# A Minibinder at the Tryptophan Patch of a Helicobacter Diphosphokinase

A tryptophan gave this site its character, offering a broad indole ring beside a stretch of helix. It belonged to our target, 2-amino-4-hydroxy-6-hydroxymethyldihydropteridine diphosphokinase from Helicobacter.

The target sequence was: MRKLVLTRFFPYTTSSPKRLRNCFMLGIGGNLGDCLKRFESLFCKIIKDSRFVVLSTSPIYRNPAFGYVHQEDFWNATMQVSTNCGVVEVFRMIFYWERCFGRGRKREFKNAPRTLDVDLLWFNEMRLERRYLNLPHPQWSKRESVLIPLQYQNIL

Our starting minibinder, 68 residues long, was: MLKKETKEQAAAKILASVRKELDSNPTFEEFEKVRARVVKKLFNSGYSKEVAEKFYDEFKRLASILKQ

This is the structural model for those sequences.
């Protein structure tokens, strides 16, 4: 059953709306283990990094596994972040965050669940078309896993 | 007051505001006014009218899905 889940930092809105030079939106997801705790841990890791200011997050959206009774549910949220870092550094940080929570670890079986996926949805007003990075993310408006959380986020 | 956001960012904010209006159980006439306003806002943000209409229709479908 589709539903929204509220946690300590999902949803979140900063009480200090001062913005740094750049602003970007992340889509985050996972379907392995305690995704709620993992999203909370990611929030804490980002807010402790002085290069970033979290402006807001969505609640966490639970999406049942498509068509398969034995698959784990997908969990998704969105996070608005401000930084003085450029887009290339933010892209590198996304890979770093995924590694911290097990993305890119070896897979011992073909349908292994994912611990954390992080997508860059947009970065300022930037438009990019590269093999490895497209901004705005071309699927952002086609996925309920993005559109539903965004509807409940106080986007600053 | 300069516009500092992409059409995609504007669309996300429009969608969040419309969800609140749809939650208030509007009448049929109010629904039609909301649709016209949202489509106009999306068009003014840079979407073609056809794309804006399709986007609103999909958004409305998604906004109701959690109420089931």
């Amino acid at each position: 059953m589709r539903k929204l889940v509220l946690t300590r930092f999902f949803p979140y809105t900063t009480s200090s709306p001062k913005r740094l030079r750049n602003c970007f939106m992340l889509g985050i997801g996972g379907n392995l283990g305690d995704c709620l705790k993992r999203f909370e841990s990611l929030f804490c890791k980002i807010i402790k990094d002085s290069r970033f200011v979290v402006l807001s997050t969505s609640p966490i959206y639970r999406n049942p596994a498509f068509g398969y009774v034995h698959q784990e549910d997908f969990w998704n949220a969105t996070m608005q972040v401000s930084t003085n870092c450029g887009v290339v550094e933010v892209f590198r940080m996304i890979f770093y965050w995924e590694r911290c929570f097990g993305r890119g670890r070896k897979r011992e079986f073909k349908n292994a669940p994912r611990t954390l996926d992080v997508d860059l949805l947009w970065f300022n007003e930037m438009r990019l078309e590269r093999r490895y990075l497209n901004l705005p993310h071309p699927q952002w408006s086609k996925r309920e896993s993005v559109l539903i959380p965004l509807q409940y986020q106080n986007i600053l | 007051m300069l516009k500092k956001e992409t059409k995609e960012q504007a669309a996300a904010k429009i969608l969040a505001s419309v969800r609140k209006e749809l939650d208030s159980n509007p009448t049929f006439e109010e629904f039609e006014k909301v649709r016209a306003r949202v489509v106009k806002k999306l068009f003014n943000s840079g979407y073609s009218k056809e794309v804006a209409e399709k986007f609103y229709d999909e958004f409305k479908r998604l906004a109701s899905i959690l109420k089931q």

The binder faced that tryptophan, Trp140, and its surroundings with helices 1 and 3. Each step edited the best design so far, which I'll call the parent. All structures and binding effects here were computed, and it would take experiments to confirm them.

## Helix 3 and its neighbours on helix 1

The first step was Leu66Val, and the predicted effect was negative. Near the end of helix 3, Leu66 had rested against target Arg2, Lys3, Leu4 and Tyr152. Shorter valine may have failed to span that patch, though the variant could not be placed reliably. The starting design stayed the parent.

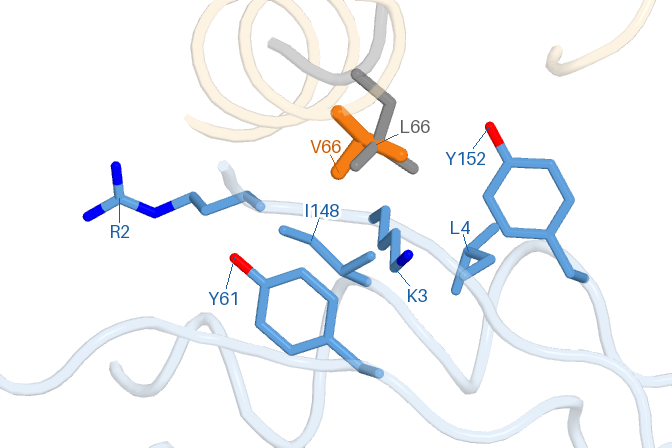
Leu66Val is shown near target Arg2, Leu4 and Tyr152, with the old side chain gray, the new one orange and target residues blue. Dashes in these pictures mark polar contacts in a single prediction; the text counts only contacts that most of the models share.

Ala12Asn + Ile65Leu was predicted to destabilize the complex. Ala12 on helix 1 had touched target Trp122, and Ile65 on helix 3 had touched target Arg2. A polar amide might have fitted poorly where a methyl sat, but the pose was uncertain, and either edit could have been responsible.

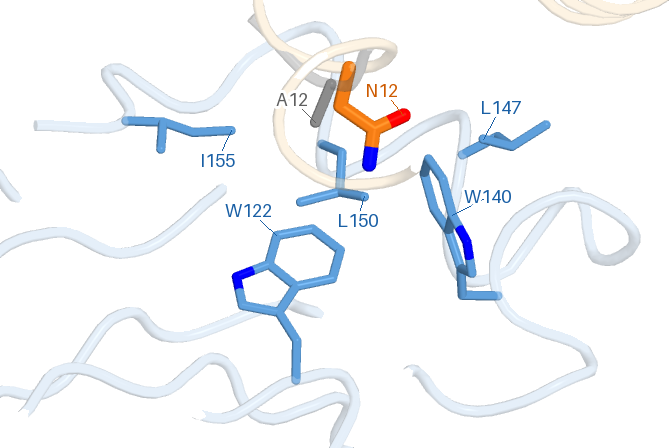
Ala12Asn is overlaid on the parent's pose, near target Trp122, Leu150 and Ile155.

For Gln9Asp + Leu62Arg, the predicted effect was negative. Gln9 on helix 1 had met target Trp122 and hydrogen-bonded to the backbone of target Asn124, while Leu62 on helix 3 lay against target Leu147 and Ile148. Both edits brought charge toward nonpolar groups, a plausible cost, though no dependable structure emerged.

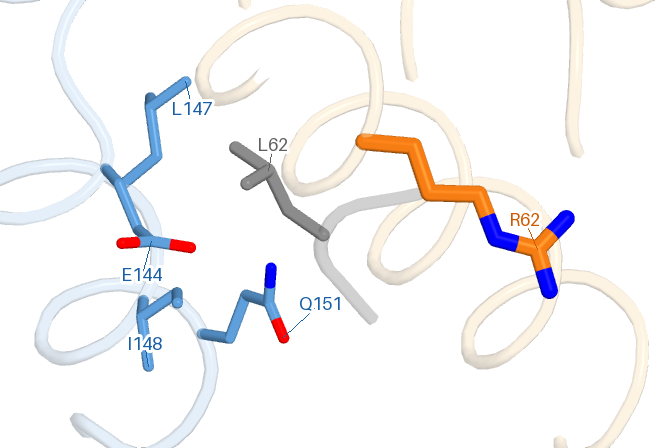
Leu62Arg appears with target Glu144, Leu147, Ile148 and Gln151.

Next came Leu66Phe, which was predicted to destabilize the complex. Its placement was unclear, but a rigid ring may have crowded target Leu4 and Tyr152. With both a smaller and a larger hydrophobe faring worse, leucine's shape seemed to matter.

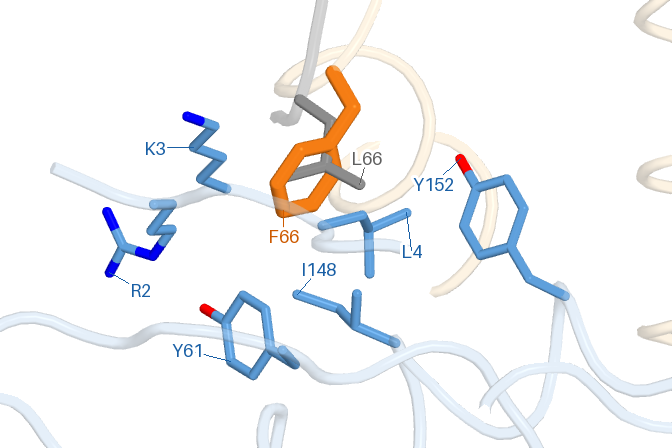
Leu66Phe is drawn among target Arg2, Leu4, Ile148 and Tyr152.

## Around target Gln151 and Trp140

Phe59Tyr had a negative predicted effect. On helix 3, Phe59 had only grazed target Gln151. That faint contact did not explain why an added hydroxyl left the binder without a convincing pose.

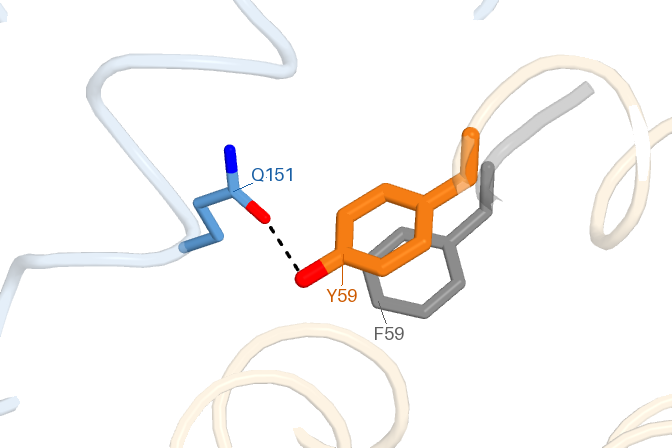
Phe59Tyr is shown beside target Gln151.

The pair Tyr47Phe + Ala63Gly was predicted to destabilize the complex. The binder's loop residue Tyr47 had brushed target Trp140, and its Ala63 had brushed target Gln151. Glycine may have loosened helix 3, or the missing hydroxyl may have mattered; the uncertain model could not settle it.

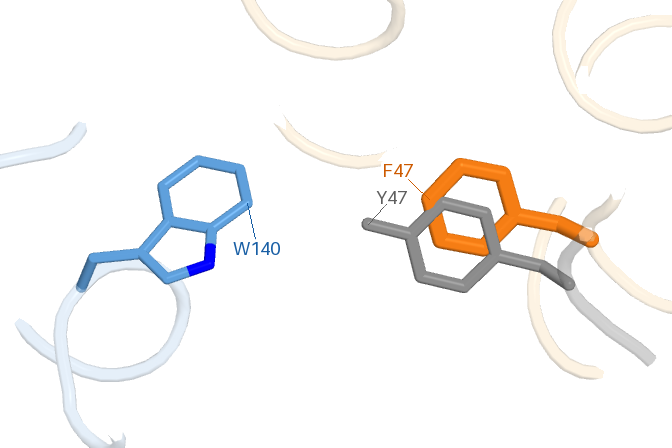
Tyr47Phe appears next to target Trp140.

With Glu8Ser, the predicted effect was negative. Glu8 on helix 1 had formed a salt bridge with target Arg127 and leaned on target Pro136 and Trp140. Small, neutral serine probably could do neither job, although its contacts remained unresolved.

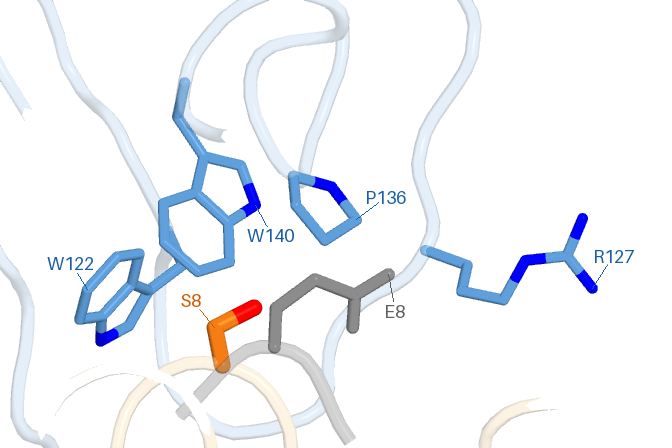
Glu8Ser is drawn with target Trp122, Arg127, Pro136 and Trp140.

Arg19Lys was predicted to destabilize the complex. From helix 1, the binder's Arg19 had lain along target Gln151 and Tyr152 and hydrogen-bonded to the Gln151 backbone. Lysine kept the charge yet gave no reliable pose, suggesting that charge alone was insufficient.

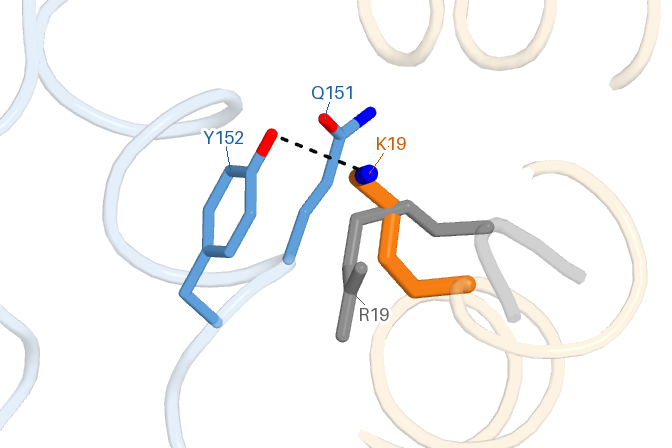
Arg19Lys is shown by target Gln151 and Tyr152.

The next step combined Phe55Met + Ile65Glu, and its predicted effect was negative. On helix 3, Phe55 had rested on target Trp140 and Ser141, and Ile65 on target Arg2. Flexible methionine may have covered the indole less well than a ring did. Glutamate could in principle have paired with the arginine, but there was no trustworthy structure to show it, and neither edit was tested alone.

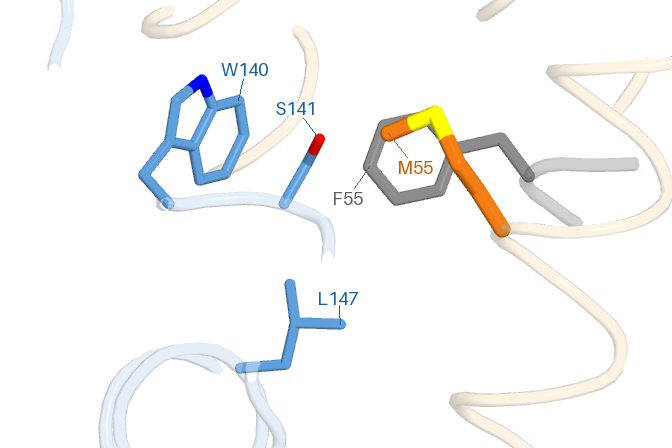
Phe55Met appears with target Trp140, Ser141 and Leu147.

Back on helix 1, Arg19Tyr had a negative predicted effect. Tyrosine offered a flat surface, but perhaps could not reproduce arginine's bond to the backbone of target Gln151. Where this variant sat was uncertain, and the starting design remained the parent.

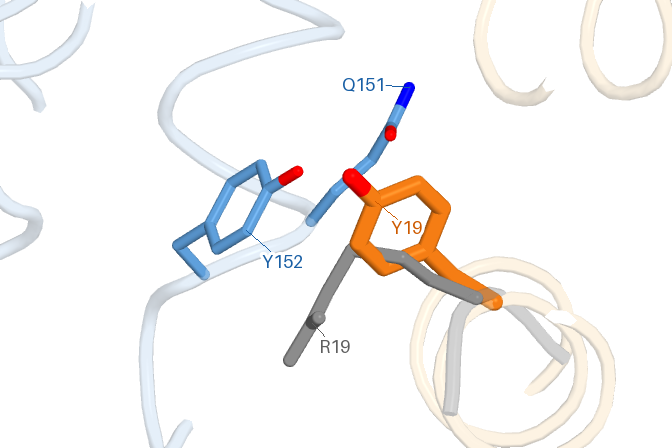
Arg19Tyr is superimposed on the parent's pose beside target Gln151 and Tyr152.

Ala11Phe + Tyr56Phe was predicted to stabilize the complex by a large margin, and this design became the parent. On helix 1, Ala11 had offered target Trp140 only a methyl group, whereas Phe11 laid a ring against both Trp140 and Ser141. Position 56 on helix 3 had no lasting contact with the target before or after. Aromatic packing at position 11 was therefore a plausible explanation, but the edits came together, and Phe56 might have helped through the binder's own fold.

The surrounding contacts shifted too. The binder's Glu8 reached target Trp122, its Arg61 formed a salt bridge with target Glu144, and its Ala63 gained a backbone hydrogen bond to target Gln151. Meanwhile, binder Gln9 and Ala12 let go of target Trp122, and Gln9 lost its bond to target Asn124.

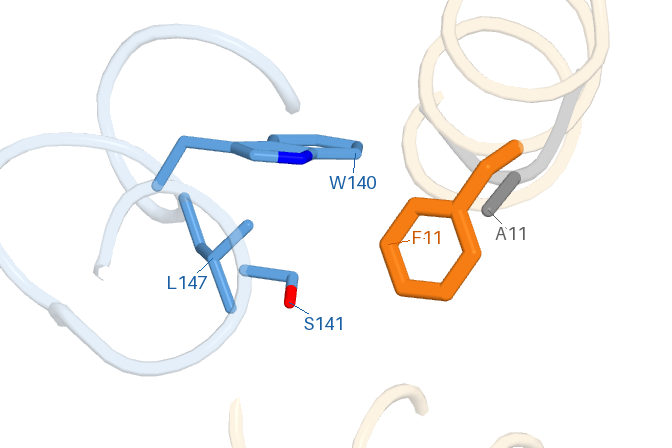
Ala11Phe is drawn with target Trp140, Ser141 and Leu147.

## Helix 1 and the loop before it

For Glu8Ile, the predicted effect was strongly negative. In the new parent, Glu8 had touched target Trp122, Pro136 and Trp140 while pairing with target Arg127. Isoleucine gave up the charge, and its short, branched shape may have supplied too little packing in return. The variant had no clear placement.

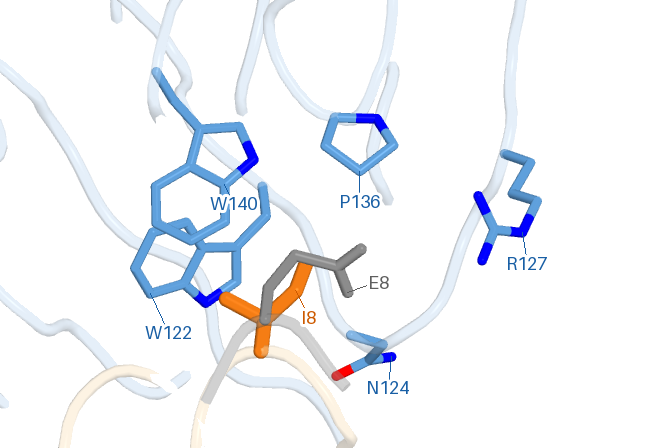
Glu8Ile is shown among target Trp122, Arg127, Pro136 and Trp140.

Arg19Gln was predicted to destabilize the complex greatly. Glutamine could donate hydrogen bonds, but it may have been too short to replace arginine along target Gln151 and Tyr152; its own contacts could not be established. Together with lysine and tyrosine, it suggested that this position needed both arginine's reach and its flat guanidinium group.

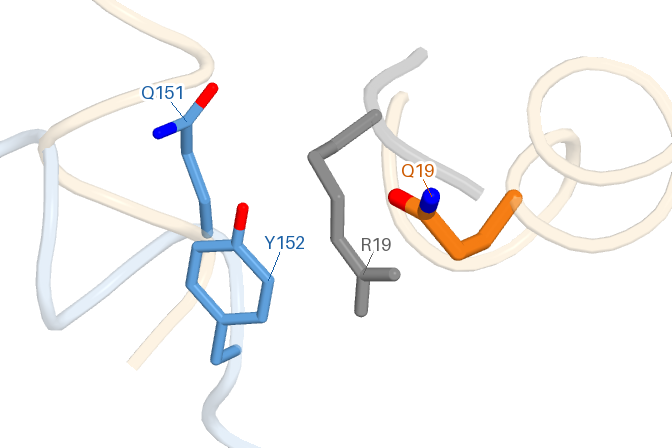
Arg19Gln is laid onto the parent's pose next to target Gln151 and Tyr152.

Thr6Arg + Leu15Thr had a large negative predicted effect. The binder's loop residue Thr6 had sat against target Asn124 and Glu125, and Leu15 on helix 1 against target Leu147 and Gln151. A smaller, polar threonine may have left the target's leucine poorly covered. The model was unreliable, however, and the bulky arginine could also have contributed.

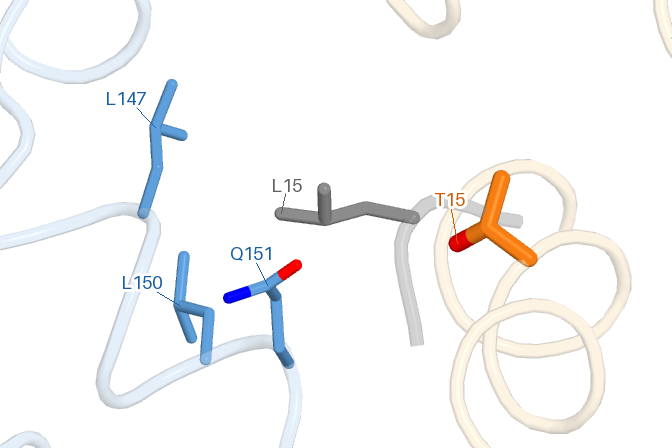
Leu15Thr is overlaid on the parent's pose with target Leu147, Leu150 and Gln151.

With Glu8Tyr, the predicted effect was positive, and the edit was carried into a new parent. Tyr8 lost the salt bridge to target Arg127, but kept the contacts with target Trp122, Pro136 and Trp140 and added target Glu125. Nearby, binder Lys7 gained a backbone hydrogen bond to that glutamate, while binder Phe11 and Ala12 reached target Leu147 and Leu150, respectively. A broad ring probably suited the two tryptophans and the proline well enough to repay the lost charge, as serine and isoleucine apparently had not.

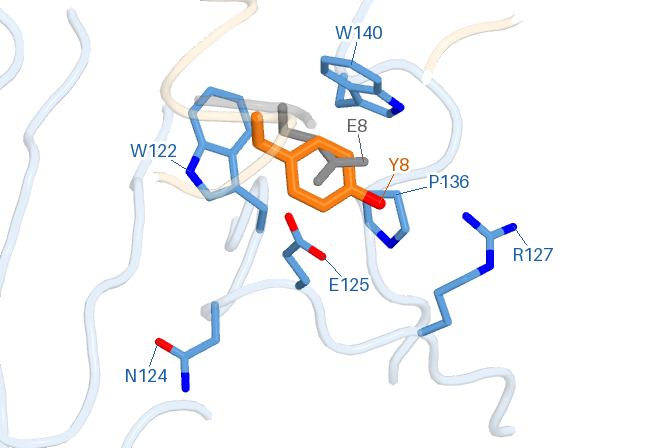
Glu8Tyr appears with target Trp122, Glu125, Arg127, Pro136 and Trp140.

For Thr6Asn + Gln9Glu, the predicted effect was about neutral, so the parent was kept. Binder Asn6 touched target Asn124 and Glu125, just as threonine had. On helix 1, Gln9 had made only glancing contacts, whereas Glu9 formed a salt bridge with the target's own Arg19 and rested on target Ile155. The cost of stripping water from those charges may have offset the gain, or the two edits may have cancelled out.

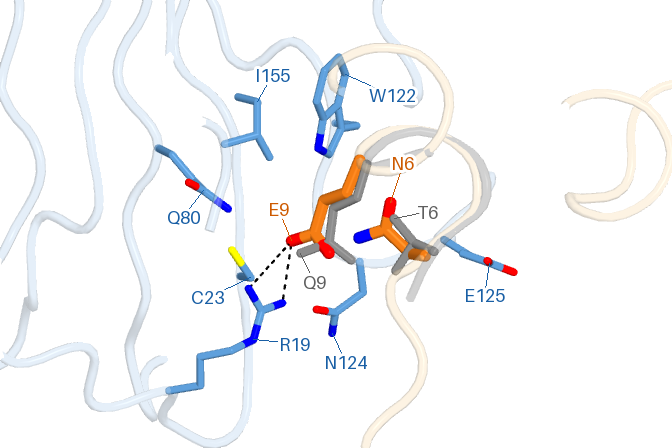
Thr6Asn + Gln9Glu is shown with target Arg19, Asn124, Glu125 and Ile155.

## The whole interface

The best design overall carried Glu8Tyr + Ala11Phe + Tyr56Phe. Together, these edits were predicted to stabilize the complex greatly relative to the start, and the interface was modelled with confidence.

Its sequence was: MLKKETKYQAFAKILASVRKELDSNPTFEEFEKVRARVVKKLFNSGYSKEVAEKFFDEFKRLASILKQ

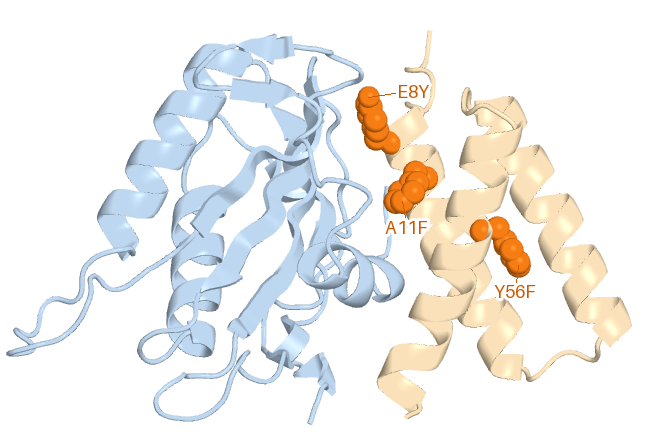
The final complex is shown with the target pale blue, the binder pale orange and the side chains changed by Glu8Tyr + Ala11Phe + Tyr56Phe as orange spheres.

So what did this target want? The predictions favored aromatic rings around target Trp140: tyrosine at binder position 8 and phenylalanine at 11 and 55, though the latter two were tested only in paired edits. Along the target helix bearing Leu147, they favored keeping binder Leu15 and Leu62, again on paired evidence. Single edits supported arginine at binder position 19, reaching the backbone of target Gln151, and leucine at 66, against target Leu4 and Tyr152.

The predictions argued against small or branched side chains at binder position 8, polar or charged replacements for Leu15 and Leu62, replacing the binder's Arg19, resizing Leu66, and adding a hydroxyl to Phe59. A salt bridge was no guarantee of improvement, and overall they favored well-fitted rings and leucines on the target's nonpolar surface.